Minibinder design against a NifU N-terminal domain protein

The target was a bacterial protein containing a NifU N-terminal domain, a family associated with iron-sulfur cluster assembly.

Target sequence: MLYSSVISERFRHPRFFGDLDGADAVFEDVNPLCGDRVRIQLRLANGGIADARFKGDSCAICMASADLLVEMARGRAIRDALAWGPDDLLTRLQANIRPSRMTCVTLPLQVMKGALAAVGAAR

Starting binder, a three-helix design of 64 residues: NPLRWDEEKFVEMERLADEIADVEMEAEEMKGAREAARELLRRAKESEAMRRYKELKSYFNRLL

Structure prediction before any mutation:
């Protein structure tokens, strides 16, 4: 097994991959070198993230990170989600991520925060 | 037939992702040598490793 079971399972069978009907916020970013890309859609209500989905064409670490991130975000206060950092994902990935691959972990986080910033939902 | 989970392709894709990311990190560490970093990234973008990585990403994306 190349990674922890978390990364391989989330890459093979992501739980929140797809489109979100009625999304209030959407953002997408791409790594210009390799073309890895992630889009996150959020439905917002009452200062919180009511639902989330992602799509992507990226490496296993990034896809697993995006799937975990949108799962974590569902039902959470926006202010709490905005305070998340890479360590919040790293603990859930249950793997040592080589330093060069850390951008795979941070890309989904940057995309989610970009979606929230674009709609002025930072409070 | 043609599109199912393939562990050898998965391992290959992730090893290529490591290789490409290592180049990206090396280029980032070259901030004071901007032209050299751009050339390093240009060569990586045109590399066989990059071509194969994109092909493997497409393979796995079609499984979803």
């Amino acid at each position: 097994m190349l990674y922890s079971s978390v990364i391989s399972e989330r890459f093979r069978h992501p739980r929140f991959f797809g489109d979100l009907d009625g999304a209030d916020a959407v953002f997408e970013d791409v790594n210009p070198l390799c073309g890895d890309r992630v889009r996150i859609q959020l439905r917002l209500a009452n200062g919180g993230i009511a639902d989330a989905r992602f799509k992507g064409d990226s490496c296993a670490i990034c896809m697993a990170s995006a799937d975990l991130l949108v799962e974590m975000a569902r039902g959470r206060a926006i202010r709490d989600a905005l305070a998340w950092g890479p360590d919040d994902l790293l603990t859930r990935l249950q793997a040592n991520i080589r330093p060069s691959r850390m951008t795979c972990v941070t890309l989904p986080l940057q995309v989610m925060k970009g979606a929230l910033a674009a709609v002025g939902a930072a409070r | 037939n043609p599109l199912r989970w393939d562990e050898e392709k998965f391992v290959e894709m992730e090893r290529l992702a490591d290789e490409i990311a290592d180049v990206e990190m090396e280029a980032e560490e070259m901030k004071g040598a901007r032209e050299a970093a751009r050339e390093l990234l240009r060569r990586a973008k045109e590399s066989e490793a990059m071509r194969r990585y994109k092909e493997l990403k497409s393979y796995f994306n079609r499984l979803l």

The site on the target spanned a hydrophobic area around Phe11, a loop carrying Leu33 and Cys34, the acidic Asp36 and Asp57, and the basic Arg98 and Arg101. All structures and outcomes here came from computation, not from measurement. Each step changed binder residues in the parent sequence, the best design up to that point, and was compared with it.

1. Val11Glu/Asn61Ala changed a first-helix valine that grazed target Leu2 and a third-helix asparagine hydrogen-bonded to the backbone of target Gly56. Predicted affinity was essentially unchanged, and the parent stayed. Glu11 remained marginal and Ala61 made no lasting contact, suggesting that the lost hydrogen bond was dispensable here.

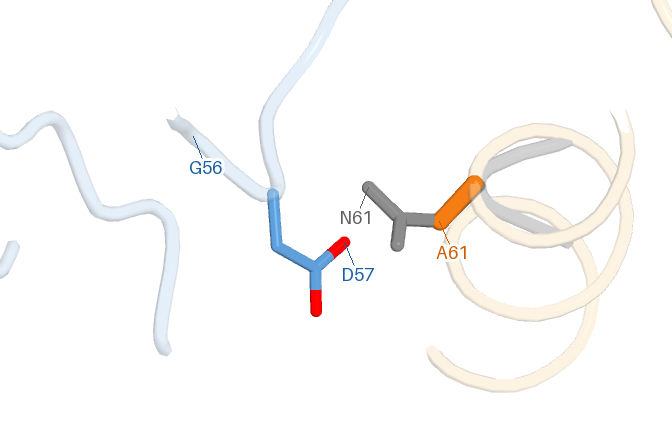
Asn61Ala near target Gly56 and Asp57, with the old side chain in gray, the new one in orange and target residues in blue. These views use one predicted model apiece and draw its polar contacts as dashes; only those that persist from model to model count as bonds in the text.

2. Glu24Leu/Lys57Arg altered both contacting helices. Glu24, in the first, hydrogen-bonded to target Asn31 and touched Leu33; Lys57, in the third, bonded to the target's Cys34 backbone and formed a salt bridge with Asp36. Computed binding held level, so neither change was kept. Arg57 bridged both target Asp36 and Asp57, but the hydrogen bonds to Asn31 and Cys34 disappeared, perhaps offsetting that gain.

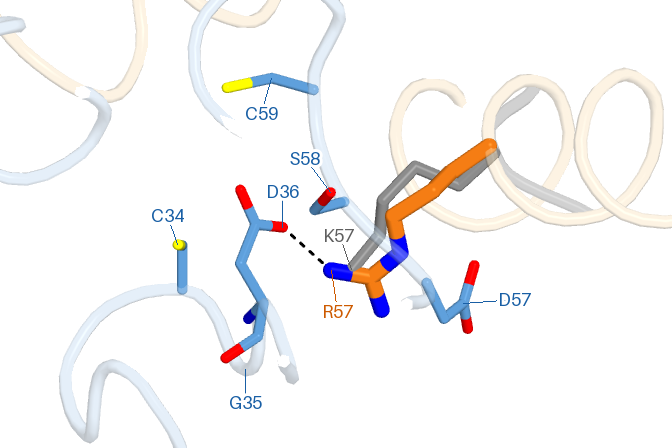
Lys57Arg beside target Cys34, Asp36 and Asp57.

3. Val11Glu/Lys57Arg combined changes at the valine near target Leu2 and the lysine paired with target Asp36. The predicted effect was neutral, and the parent stayed. Glu11 had no consistent contact, while Arg57 reached both target aspartates and kept the Cys34 backbone bond. The extra salt bridge was apparently insufficient in this combination.

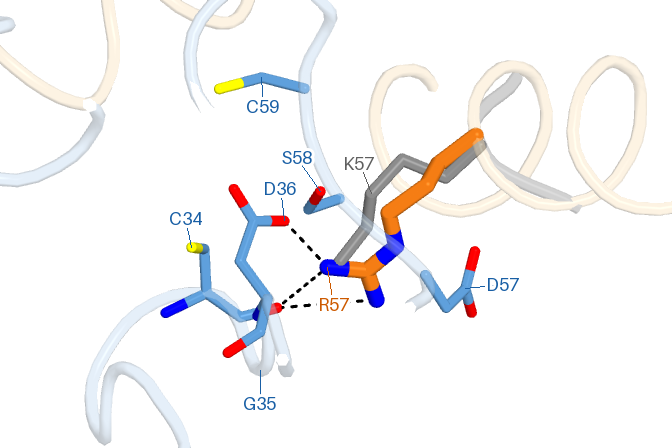
Lys57Arg with target Asp36, Asp57 and Ser58.

4. Glu24Gln/Lys57Arg revisited the glutamate at target Asn31 and Leu33 and the lysine at target Cys34 and Asp36. Predicted affinity increased, and this became the parent sequence. Gln24 preserved the Asn31 hydrogen bond, Arg57 bridged both aspartates, and binder Ile20 and Lys45 now met target Leu33. A neutral amide may suit a position needing a hydrogen bond beside a leucine, though it was not tested without the arginine.

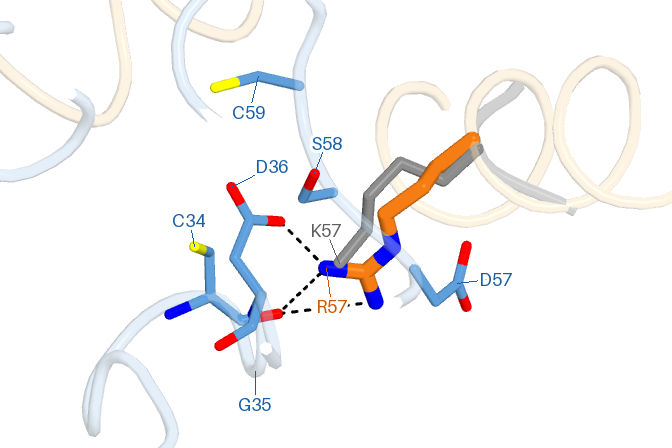
Lys57Arg among target Cys34, Asp36, Asp57 and Ser58.

5. Asp22Tyr/Phe60Ile replaced a first-helix aspartate that paired with target Arg98 and hydrogen-bonded to Ser100, and a third-helix phenylalanine resting on target Phe11. The predicted effect was strongly negative, and the pair was dropped. The binder could no longer be placed reliably. Losing either the charge pair or the aromatic contact could have been responsible.

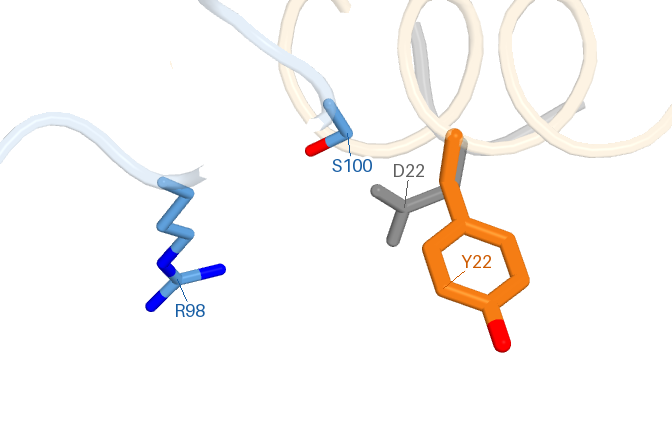
Asp22Tyr near target Arg98 and Ser100.

6. Lys45Arg/Leu64Phe changed a second-helix lysine lying against target Leu33 and the terminal leucine, which touched target Pro14, Phe17 and Met63. Computed binding went down, and the parent stayed. Both replacements kept those contacts and Phe64 added target Phe11, but binder Asn61 lost its backbone partner. The larger ring may have displaced the binder's end, although Arg45 could also have contributed.

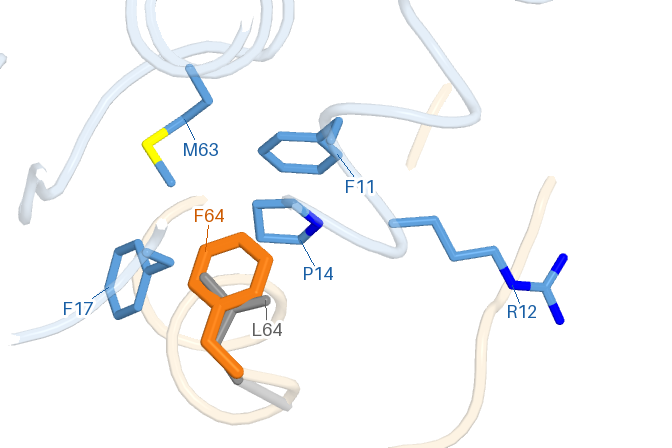
Leu64Phe beside target Phe11, Pro14, Phe17 and Met63.

7. Asp18Glu lengthened the first-helix acid that formed salt bridges with target Arg98 and Arg101. Predicted affinity decreased, so aspartate was retained. Glu18 made the same contacts, which left the result unexplained; the shorter, less flexible side chain may simply have fitted the arginines better.

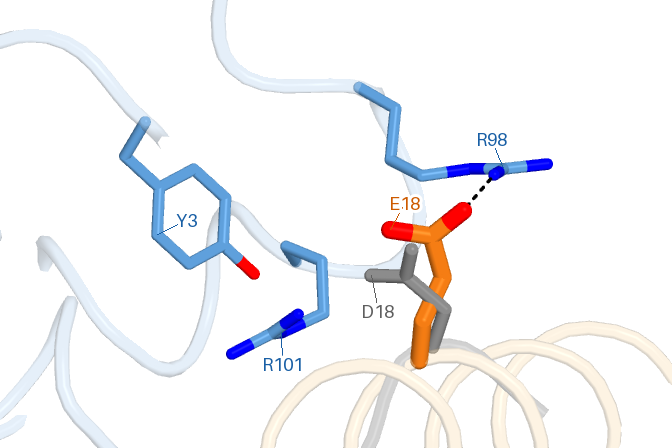
Asp18Glu with target Tyr3, Arg98 and Arg101.

8. Val23Ile/Glu29Arg changed first-helix residues that had no regular contact with the target. Computed binding went up sharply, and both changes entered the parent sequence. Neither new residue engaged the target, so contacts did not explain the gain. Isoleucine favors helices more than valine does, and arginine could ease repulsion along this acidic helix, but their contributions were not separated.

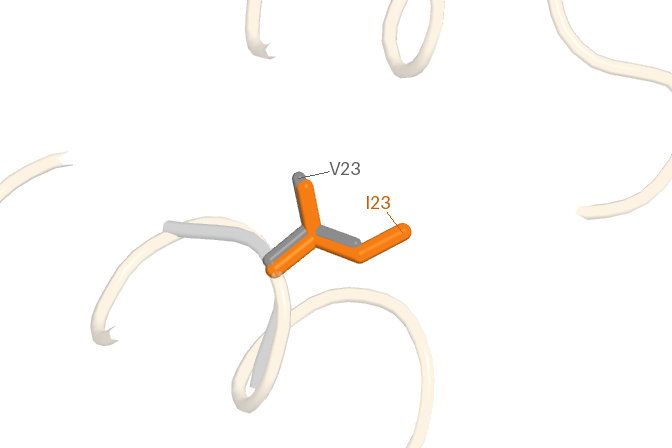
Val23Ile, with no target residue close enough to be drawn.

9. Met13Ile/Ile20Leu altered first-helix residues that lay against target Phe11 and Leu33, respectively. Predicted affinity decreased steeply, and both were discarded. Ile13 lost its contact and Leu20 only brushed Leu33. Side-chain reach and shape probably mattered, since both replacements were still hydrophobic.

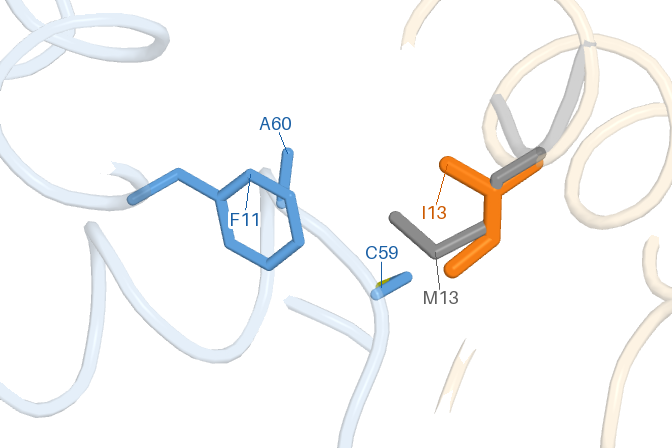
Met13Ile near target Phe11, Cys59 and Ala60.

10. Asn1Pro replaced the binder's first residue, in a loop with no persistent target contact. The predicted effect was positive, and the change was carried forward. Pro1 made no contact either, so any benefit was presumably indirect, perhaps from a stiffer terminus.

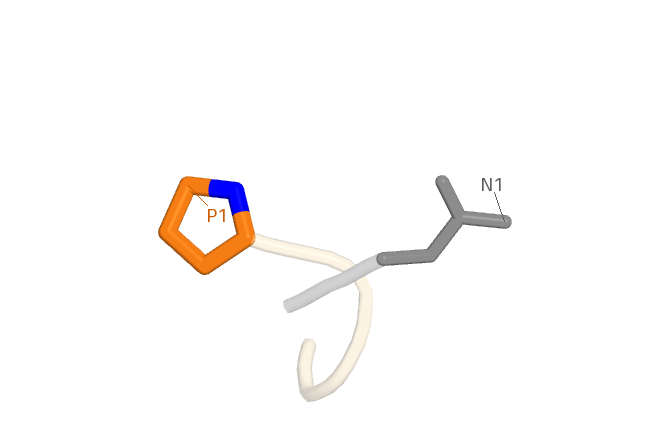
Asn1Pro, with the old binder laid onto the new pose and no target residue close enough to be drawn.

11. Phe10Leu/Met50Phe changed a first-helix ring touching target Tyr3, Phe11 and Ala60 and a third-helix methionine against target Leu33 and Cys34. Computed binding went down substantially, and the parent stayed. Leu10 reached only Phe11, while Phe50 kept both of its partners. New hydrogen bonds elsewhere did not compensate, possibly because leucine underfilled its space or the rigid Phe50 shifted the fit.

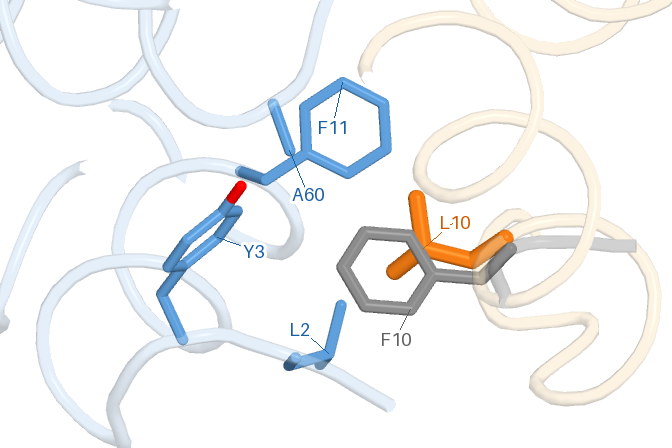
Phe10Leu among target Leu2, Tyr3, Phe11 and Ala60.

12. Leu41Trp/Lys54Arg enlarged a second-helix leucine touching target Leu33 and a third-helix lysine that skimmed target Cys34. The predicted effect was markedly negative, and neither was kept. Trp41 additionally met target Pro32, and Arg54 hydrogen-bonded to the Leu33 and Cys34 backbone, but binder Met13 lost a contact with target Cys59. Extra bulk around the loop may have disturbed the binder's seating.

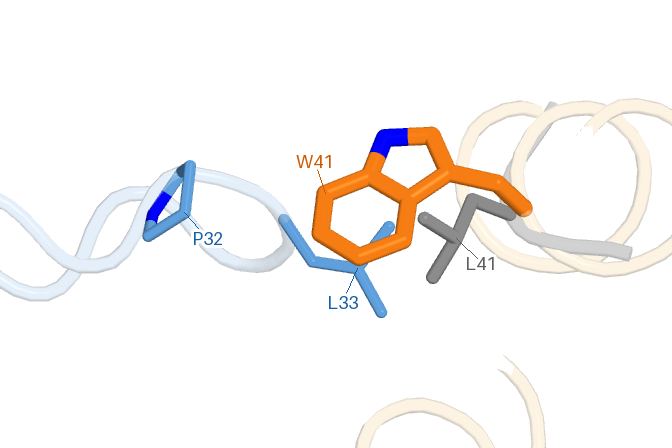
Leu41Trp beside target Pro32 and Leu33.

13. Tyr53Glu replaced the third-helix tyrosine that lay against target Cys34 and Asp36 and hydrogen-bonded to Asp36 and the Cys59 backbone. Predicted affinity decreased drastically, so tyrosine stayed. No dependable binding arrangement emerged. Glutamate removed both the ring and its hydrogen-bond donor, and probably put a repelling charge beside Asp36.

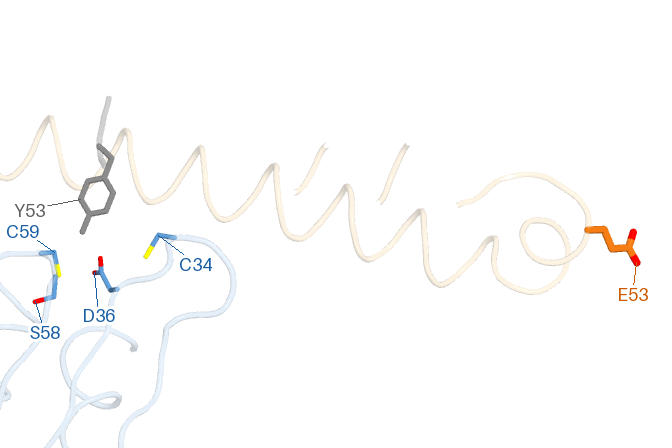
Tyr53Glu near target Cys34, Asp36 and Cys59, with the variant laid onto the earlier design's pose.

14. Lys45Met/Phe60Met changed the lysine against target Leu33 and the phenylalanine against target Phe11. Computed binding went down by a wide margin, and the pair was rejected. Both methionines kept those partners, although binder Ala44 lost touch with target Leu33. Together with step 5, this suggested a preference for a ring at position 60, but neither step isolated it.

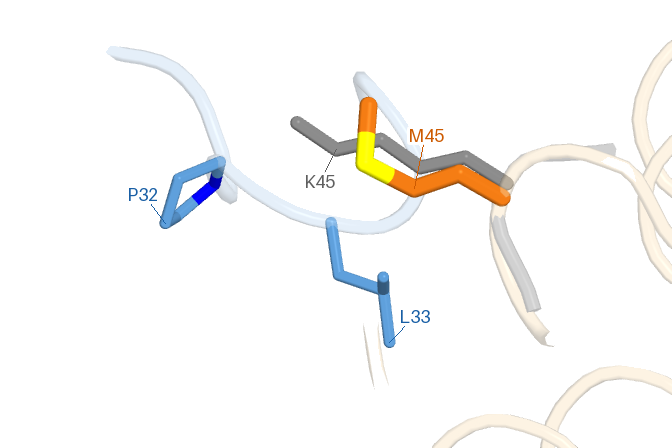
Lys45Met beside target Pro32 and Leu33.

15. Asp18Trp/Leu41Met replaced the aspartate bridging target Arg98 and Arg101 and the leucine on target Leu33. The predicted effect was heavily negative, and the parent stayed. Trp18 lay against both arginines and hydrogen-bonded to target Tyr3, while Met41 retained Leu33. The missing salt bridges were a likely cost, though the methionine's share was unknown.

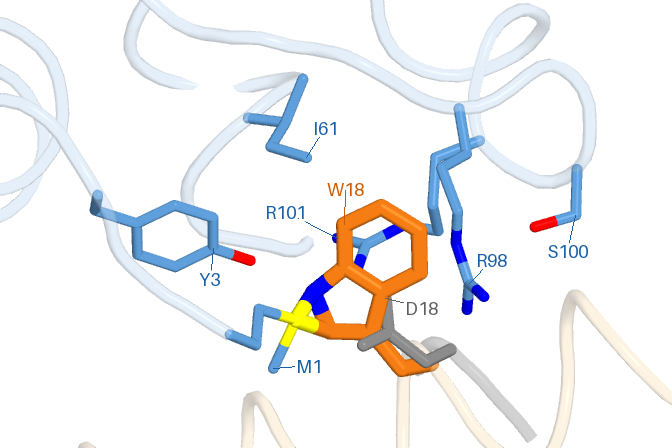
Asp18Trp among target Tyr3, Arg98 and Arg101.

16. Gln24Glu/Arg57Lys restored the starting residues in place of the glutamine at target Asn31 and the arginine at target Asp36 and Asp57. Predicted affinity decreased greatly, so Gln24 and Arg57 remained. Glu24 still bonded to Asn31, but Lys57 formed a salt bridge only with Asp36, and several contacts elsewhere lapsed. This supported the value of the pair from step 4 without dividing the credit.

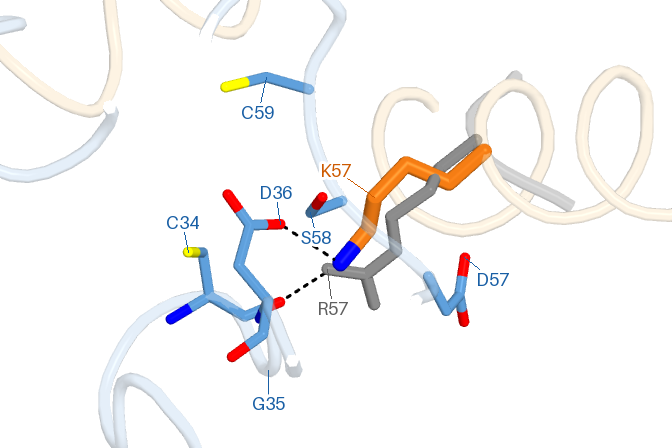
Arg57Lys with target Cys34, Asp36 and Asp57.

17. Glu14Asp/Asp18Gly shortened both first-helix acids facing target Arg101. Glu14 also touched target Leu2 and hydrogen-bonded to Tyr3 and the Ala60 backbone, while Asp18 also paired with target Arg98. Computed binding went down, and both changes were dropped. Asp14 kept only the Arg101 salt bridge, and Gly18 offered just a backbone bond to Arg98. Lost reach, lost charge and glycine's weak helix preference could all have contributed.

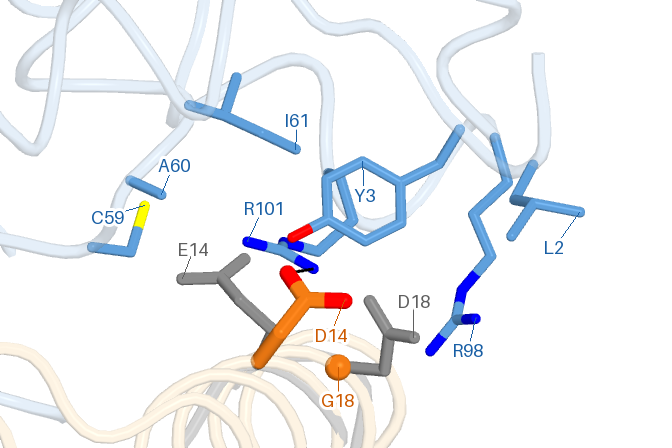
Glu14Asp/Asp18Gly near target Tyr3, Ala60, Arg98 and Arg101.

18. Leu41Phe/Arg57Tyr introduced rings in place of the leucine on target Leu33 and the arginine bridging target Asp36 and Asp57. The predicted effect was severely negative, and the parent stayed. The binder's placement became uncertain. Tyrosine could not supply the positive charge, and phenylalanine may have crowded the loop.

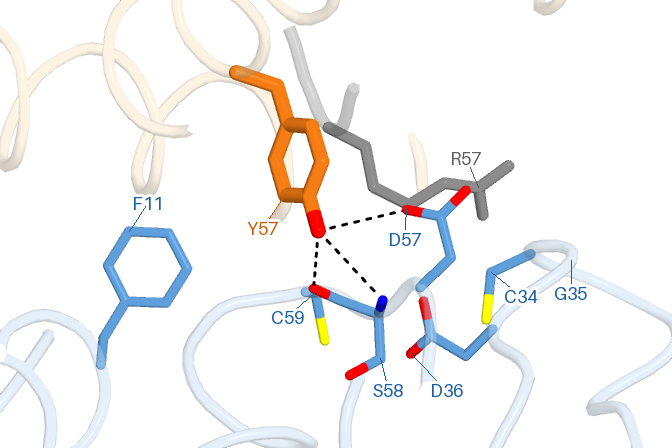
Arg57Tyr near target Cys34, Asp36 and Asp57.

19. Met13Gln put a polar side chain of similar length in place of the methionine touching target Phe11 and Cys59. Predicted affinity decreased sharply, so methionine was kept. Gln13 only grazed its neighbors, and binder Leu64 lost target Met63. With step 9, this suggested that the position needed both reach and nonpolar character.

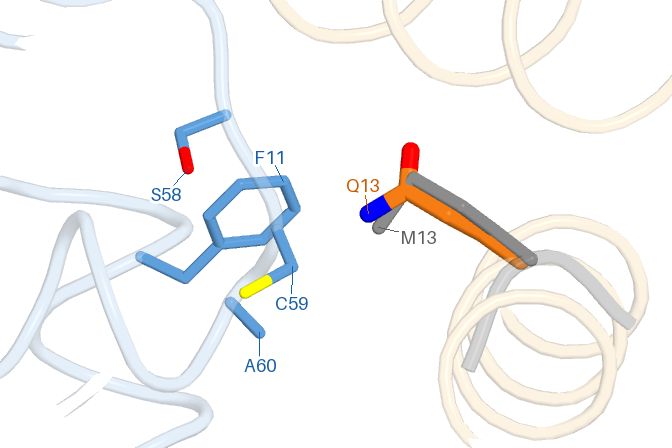
Met13Gln beside target Phe11, Ser58, Cys59 and Ala60.

The best design came from step 10 and carried Asn1Pro/Val23Ile/Glu24Gln/Glu29Arg/Lys57Arg. Its predicted affinity was far above that of the start, and its interface was modelled with confidence.

Final sequence: PPLRWDEEKFVEMERLADEIADIQMEAERMKGAREAARELLRRAKESEAMRRYKELRSYFNRLL

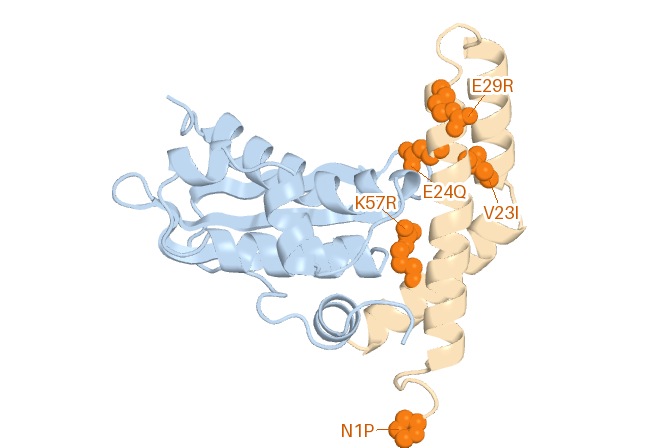
The whole final complex, with the target in pale blue, the binder in pale orange and side chains that differ from the start as orange spheres.

The predictions favored a binder that matched charges at both charged patches. Binder Glu14, Asp18 and Asp22 faced target Arg98 and Arg101, with the short aspartate preferred at position 18. Binder Arg57 spanned target Asp36 and Asp57 and did best alongside the neutral Gln24 at target Asn31. Position 53 favored tyrosine, with its ring on target Cys34 and its hydroxyl available to Asp36.

The predictions also favored closely fitted nonpolar contacts. Binder Trp5, Phe10, Met13 and Phe60 gathered around target Phe11, while Ile20, Leu41 and Met50 lay against target Leu33. The clearest things to avoid were glutamine at position 13, glutamate at position 53 and a longer acid at position 18. Evidence from paired changes also argued against removing the rings at 10 and 60, removing the charges at 18, 22 and 57, or adding rings at 41, 50 and 64. Additional contacts did not reliably raise computed binding, whereas changes away from the interface, Pro1 and the Ile23/Arg29 pair, did.